The starting design is an antibody Fv that sits against an acylphosphatase from Bacillaceae, mainly through its heavy chain.

Target sequence: MKSIHAIVFGVVQGVGFRNFVQKTAEKNHLYGWVRNRKDGTVEIAAEGEKTSIEQFVQTVKTGSAFSHVERVEIEDDADIQHDRQFSIRG

Starting design: VH: QVQLVQSGAEVKKPGSSVKVSCKASGYTITDHAMEWVRQAPGQGLEWMGIIDAFIDKRDYNQRFKGRVTITADESTSTAYMELSSLRSEDTAVYYCAREATPFTKELDLWGQGTLVTVSS VL: DIVMTQTPLSLSVTPGQPASISCRSSQSLERSDGYTLLHWYLQKPGQSPQLLIYEASNRASGVPDRFSGSGSGTDFTLKISRVEAEDVGVYYCMQSFLSPRTFGQGTKLEIK

Here is the predicted structure of the unmutated complex.
Amino acid sequence: MKSIHAIVFGVVQGVGFRNFVQKTAEKNHLYGWVRNRKDGTVEIAAEGEKTSIEQFVQTVKTGSAFSHVERVEIEDDADIQHDRQFSIRG
Amino acid sequence: QVQLVQSGAEVKKPGSSVKVSCKASGYTITDHAMEWVRQAPGQGLEWMGIIDAFIDKRDYNQRFKGRVTITADESTSTAYMELSSLRSEDTAVYYCAREATPFTKELDLWGQGTLVTVSS
Amino acid sequence: DIVMTQTPLSLSVTPGQPASISCRSSQSLERSDGYTLLHWYLQKPGQSPQLLIYEASNRASGVPDRFSGSGSGTDFTLKISRVEAEDVGVYYCMQSFLSPRTFGQGTKLEIK
């Protein structure tokens, strides 16, 4: 089990990016959450198997059709809370 | 083989609708956004819109908004473009095209085109 | 909408000679991370468009090295070092920087 906390910079709000993140996390069997921040970034907390987390991070860095990911800042070993699902928190 | 195969040519009357299909094979339709582009006879290329089937999100060229509906059916690996309230100036070849990557968004794979003729 | 302007609109070239096509955009196509969102397509007679150059200067798979792209900001060029008969068709530049995507008017290349 590995956990991360990430901040995603770029054109990532108002473009379906949180839905993209949630579906990507579910496809990789991850628990956690994603939310918009007031500064225009997207915040992610994710927990799961190490290889699944690595694949998730690569997919997030690539971005989605309506978004542009400029940069992702990642902290390992985050203490995260979840209800054994990956949710959108705002 | 990776390819996009579109439905056949259609002849339509003004005021009707047309629905063009685009079947993707050799790749998973939710891995790449699909764009629609048209070309009137002897004219250039005009972007119509895009669907990202992974998140079920669409965007349309504003000049077509209200007349264009783009959908995808993951179970049949097929995207659709429907244009309503047809006019003679909608006579064109309609293309589906795959977005290679969401990062730079170039169109690396194109369908063969579908001629739609609108005449009375 | 970003306006894309190609010159010339028509080009007639003797086989073996070079050709050059210009594309200008009404605003910069440079993204903040340094990528150029300008692409070139070739539409051969009776065919669908096909990707030729992506990100201003990268050749798509299977494209001969006689094709090259260059430029940045608002000014872009496609060059063919030695035109061959199979190069006839209409060349389009396209921007993927903003929605809607927009194309240049096209440049028709013919053999003299």

Numbering runs sequentially along each chain, not by an antibody scheme. Binder residues are marked heavy or light, and unmarked residues are the target's.

CDR-H2 surrounds the target's Phe66 with heavy Ile50, Asp52, Lys57 and Asp59, while heavy Phe54 and Ile55 lean on the helix carrying Phe20. CDR-H3 follows the stretch from Thr62 to Ser67, and light Arg31 hydrogen-bonds to His68. All structures and binding outcomes here are computed, and none was measured in the lab.

Round 1 tests heavy K57F, which is predicted to weaken binding greatly. Heavy Lys57 lies against Val15 and Phe66, and with phenylalanine there the binder cannot be placed reliably. A rigid ring may fit poorly where a slender, flexible chain lay.

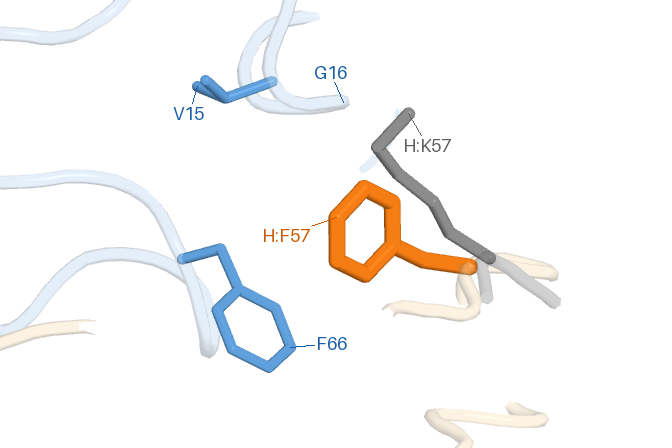
Heavy K57F with Val15, Gly16 and Phe66, the old side chain in gray, the new in orange and target residues in blue. Here and below, any dashes link polar atoms that lie close in one sampled model; the discussion ignores those that don't recur across predictions.

In round 2, the model suggests that heavy D52M severely hinders recognition. Heavy Asp52 touches Ala65 and Phe66, so the longer methionine may crowd that loop, although there is no trustworthy pose to confirm it.

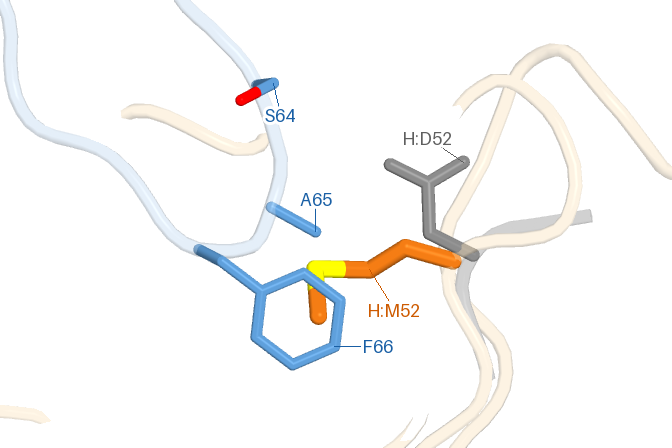
Heavy D52M laid onto the earlier pose, with Ser64, Ala65 and Phe66.

Introduce heavy I55Q in round 3 and you get a steep decline in predicted binding. Heavy Ile55 rests on Gly16, Asn19 and Phe20, where a loop meets the helix. The variant's placement is uncertain, but a polar amide probably covers this patch less well than a branched hydrocarbon. The starting sequence remains the working design.

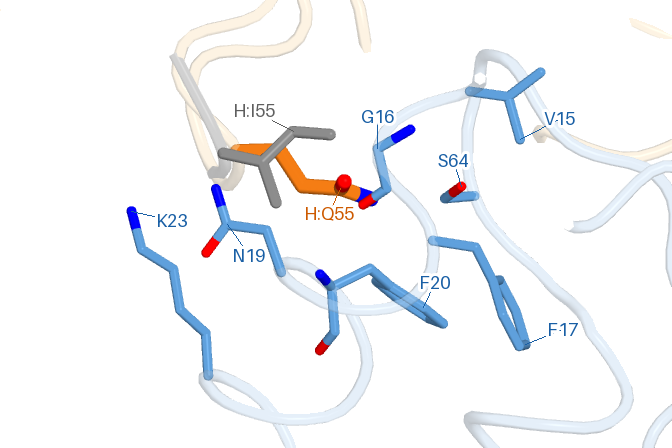
Heavy I55Q laid onto the earlier pose, with target residues including Gly16, Asn19 and Phe20.

Round 4 brings light L37F, which is predicted to strengthen binding greatly. Light Leu37, in CDR-L1, has no consistent target contact, whereas phenylalanine reaches His68, plausibly because its broad ring suits the flat imidazole. Other contacts appear too: heavy Phe103 with Thr62, heavy Lys105 with His68, and light Arg31 with Glu70. This becomes the working design.

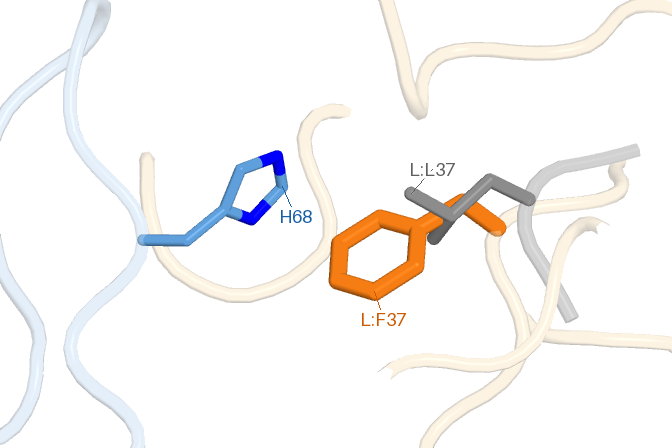
Light L37F beside His68.

In round 5, modelling suggests that light F97V hinders recognition. Light Phe97, in CDR-L3, lies against His68 and hydrogen-bonds to it through its own backbone. Valine keeps neither contact, perhaps being too short to hold the histidine in place. His68 picks up heavy Phe103 and light Asp33 but loses heavy Lys105 and its hydrogen bond with light Arg31. Light Phe97 stays.

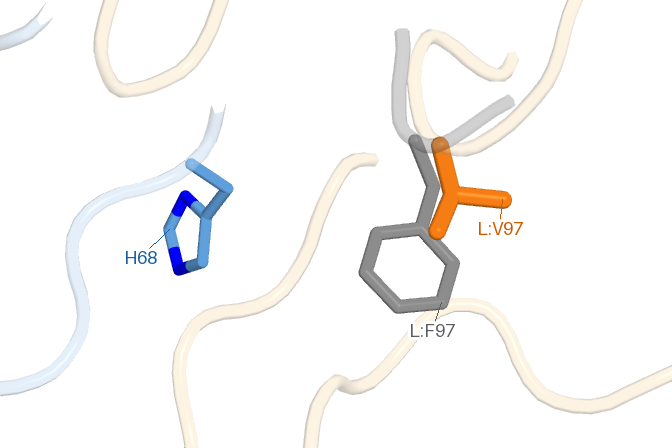
Light F97V beside His68.

Combine heavy K57M + light F37L in round 6 and predicted binding falls sharply. Methionine keeps the lysine's contacts with Val15 and Phe66 and adds Gly16, while leucine lets go of His68. Undoing round 4 could account for the loss, so methionine's own effect is unresolved. Neither substitution is kept.

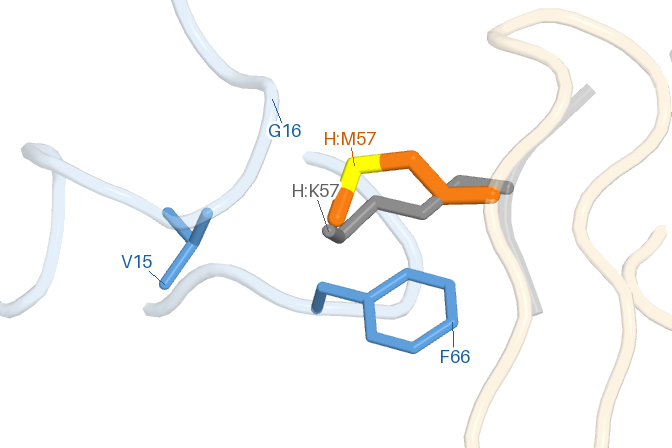
Heavy K57M with Val15, Gly16 and Phe66.

Round 7 pairs heavy R58L + heavy P102N, and binding is predicted to be much weaker. Heavy Arg58 only grazes Phe66, but heavy Pro102 fits against Thr62, Gly63 and Ser64. Losing the proline may loosen CDR-H3, though with two substitutions and no dependable pose the cause stays open. The pair is dropped.

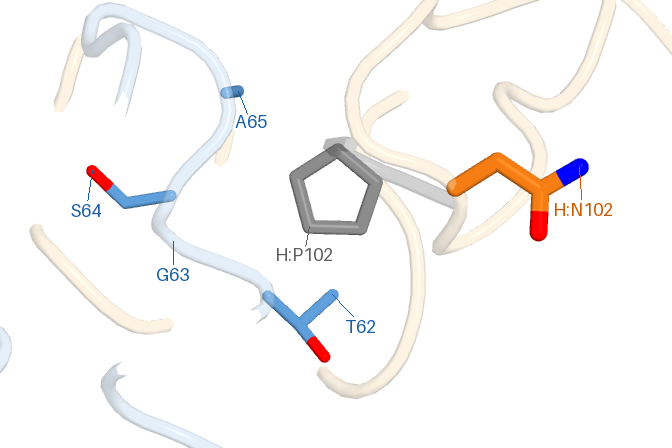
Heavy P102N laid onto the earlier pose, with Thr62, Gly63, Ser64 and Ala65.

For round 8, the model suggests that heavy E99M enhances recognition. The glutamate in CDR-H3 scarcely reaches Ala65, whereas methionine settles against it. Alanine's methyl group offers a carboxylate no partner, so a nonpolar chain of similar length is probably the better neighbour. Heavy Met99 joins the working design.

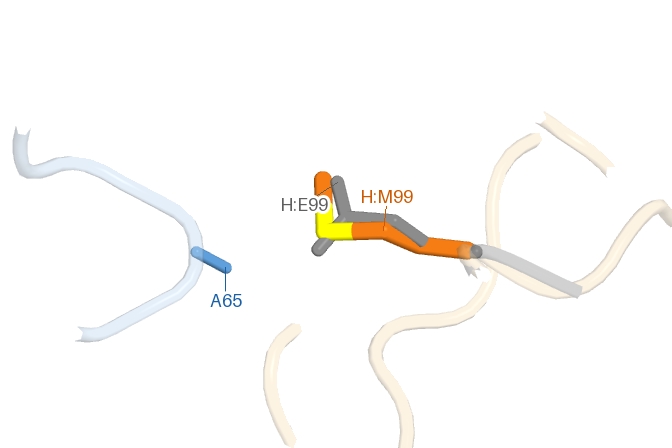
Heavy E99M beside Ala65.

Introduce heavy T101L + light R101V in round 9 and the result is a large drop in computed binding. Heavy Thr101 brushes Thr62 and light Arg101 brushes Ala65. Neither replacement holds a target contact, and light Arg31 stops resting on His68. These modest changes do not explain so large a loss. Both original residues stay.

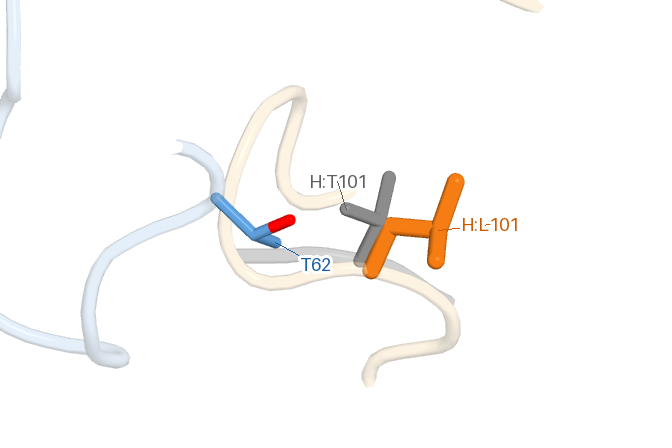
Heavy T101L beside Thr62.

Round 10 tests heavy K57F + heavy K105N, predicted to weaken binding greatly. Heavy Lys105 hydrogen-bonds to the backbone of Ser64, Ala65 and Ser67 and touches His68, while asparagine merely skims Phe66. Heavy Phe57 meets Val15 and Gly16 but gives up Phe66. The binder shifts, heavy Asp52 leaves Ala65 and Phe66, and heavy Trp47 comes against Phe66.

Lysine's long reach and ammonium tip suit a cluster of backbone carbonyls, so losing it plausibly hurts. However, heavy K57F already fares badly alone, which prevents assigning the loss to asparagine. The working design is unchanged.

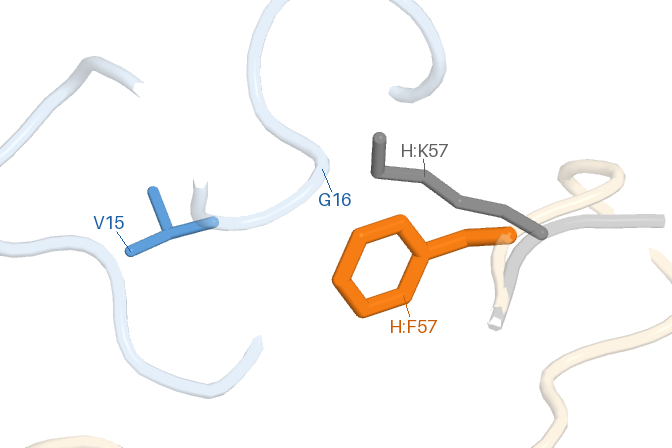
Heavy K57F with Val15 and Gly16, the old binder laid onto the new pose.

In round 11, the model suggests that heavy F54E strongly hinders recognition. Heavy Phe54 lies on Phe20 and Lys23, with its backbone hydrogen-bonded to Lys23. Glutamate trades all this for a salt bridge to Lys27, while heavy Asp31 loses its own bridge to that lysine. Aromatic packing seems to be surrendered for a mere exchange of charge partners, and the phenylalanine stays.

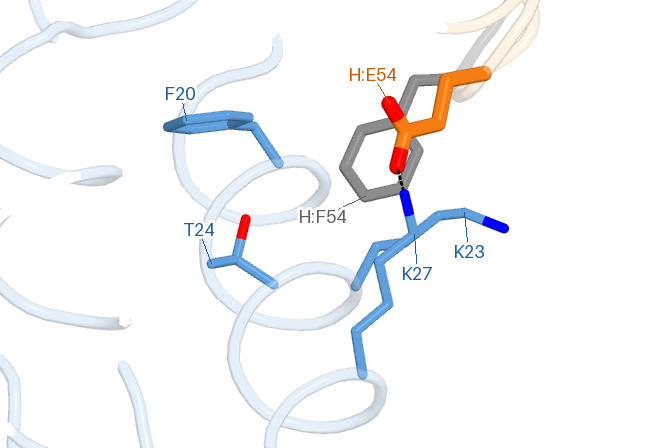
Heavy F54E with Phe20, Lys23, Thr24 and Lys27.

Make heavy F103K + light S96N in round 12 and you get an improvement in predicted binding. Where heavy Phe103 leaned on Thr62, lysine hydrogen-bonds to the backbone of Lys61. Light Ser96 had a faint contact with His68, and asparagine has no lasting one. The new hydrogen bond is a plausible explanation, but neither substitution is tested alone. Both enter the working design.

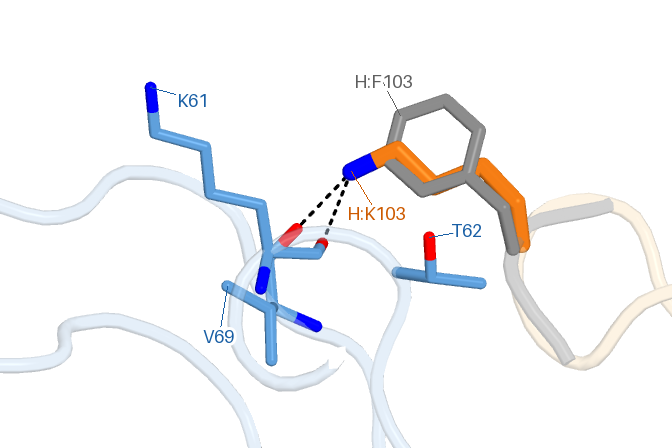
Heavy F103K with Lys61, Thr62 and Val69.

Round 13 tries heavy P102Y, which is predicted to weaken binding greatly. Tyrosine keeps Gly63 and Ser64 but exchanges Thr62 for Ala65. Light Asp33 loses its contacts with His68 and Glu70, although heavy Lys105 and light Arg31 gain interactions with His68. Together with round 7, this suggests that proline's compact, constrained ring matters here, and it is retained.

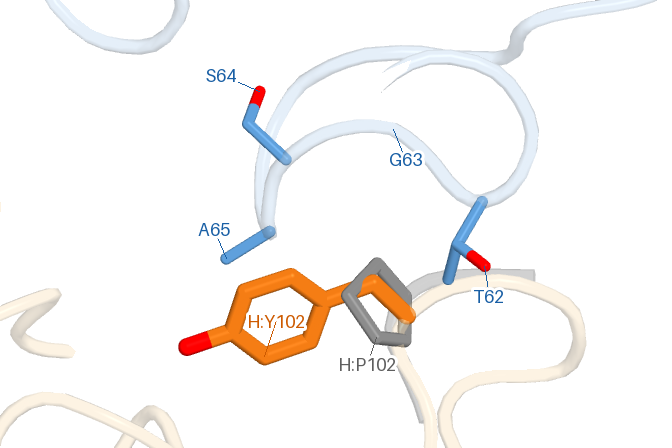
Heavy P102Y with Thr62, Gly63, Ser64 and Ala65.

In round 14, modelling suggests that heavy D52L + heavy F54E severely hinders recognition. The pair removes the aspartate beside Ala65 and Phe66 and the ring on Phe20 and Lys23, and no reliable pose emerges. Since heavy F54E is costly by itself in round 11, little can be concluded about leucine. Neither is carried forward.

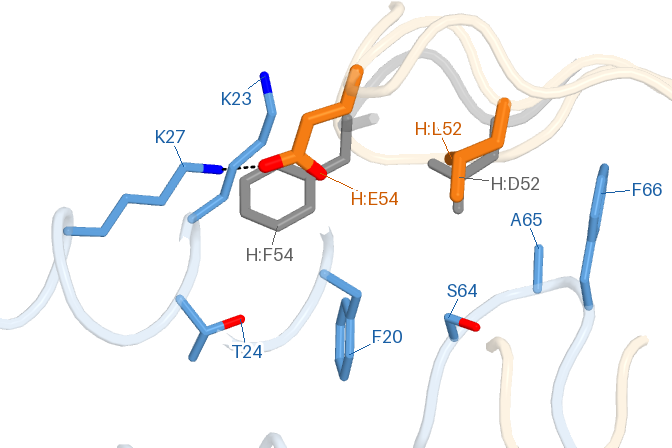
Heavy D52L + heavy F54E with target residues including Phe20, Lys23, Ala65 and Phe66.

Introduce heavy K103E in round 15 and expected binding declines. Glutamate touches Thr62, as phenylalanine once did, but cannot donate lysine's hydrogen bond to the Lys61 backbone. Light Asp33 also loses His68 and Glu70. A preference for a positively charged donor would fit all three residues tried here, and heavy Lys103 stays.

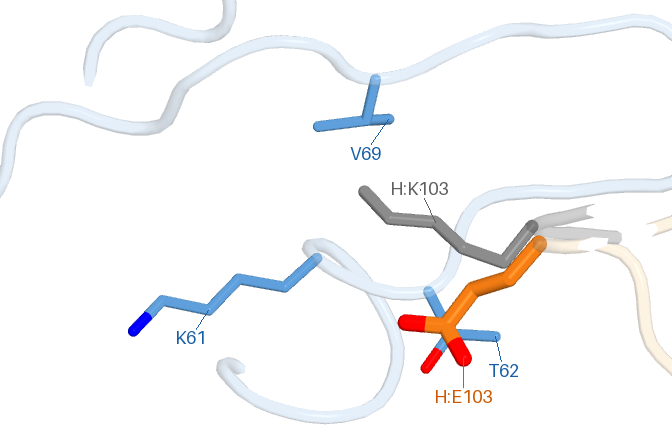
Heavy K103E with Lys61, Thr62 and Val69.

The best design overall is that of round 12, carrying heavy E99M + heavy F103K + light L37F + light S96N. Its interface is modelled with confidence, and it is predicted to bind far better than the start.

Final design: VH: QVQLVQSGAEVKKPGSSVKVSCKASGYTITDHAMEWVRQAPGQGLEWMGIIDAFIDKRDYNQRFKGRVTITADESTSTAYMELSSLRSEDTAVYYCARMATPKTKELDLWGQGTLVTVSS VL: DIVMTQTPLSLSVTPGQPASISCRSSQSLERSDGYTFLHWYLQKPGQSPQLLIYEASNRASGVPDRFSGSGSGTDFTLKISRVEAEDVGVYYCMQNFLSPRTFGQGTKLEIK

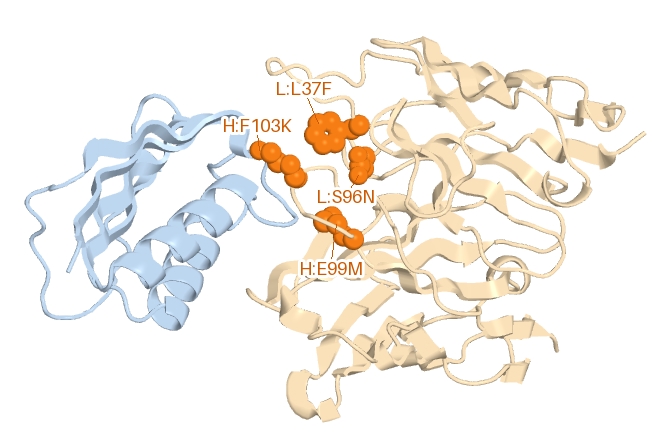
The whole final complex, with the target pale blue, the binder pale orange and side chains that differ from the start as orange spheres.

Against this target, the predictions favor keeping CDR-H2 intact: an aromatic ring at heavy 54 and a branched hydrocarbon at heavy 55 on Phe20, with a short aspartate at heavy 52 and a flexible lysine at heavy 57 beside Phe66. In CDR-H3 they favor nonpolar methionine at heavy 99 against Ala65, proline at heavy 102, and lysines at heavy 103 and 105 donating hydrogen bonds to the target's backbone, though heavy 105 is never varied alone. Around His68, they favor aromatic rings at light 37 and 97.

They disfavor polar or charged replacements on the Phe20 patch, methionine at heavy 52, bulky aromatics at heavy 57 or 102, an acid at heavy 103, and smaller aliphatic side chains in place of the rings near His68.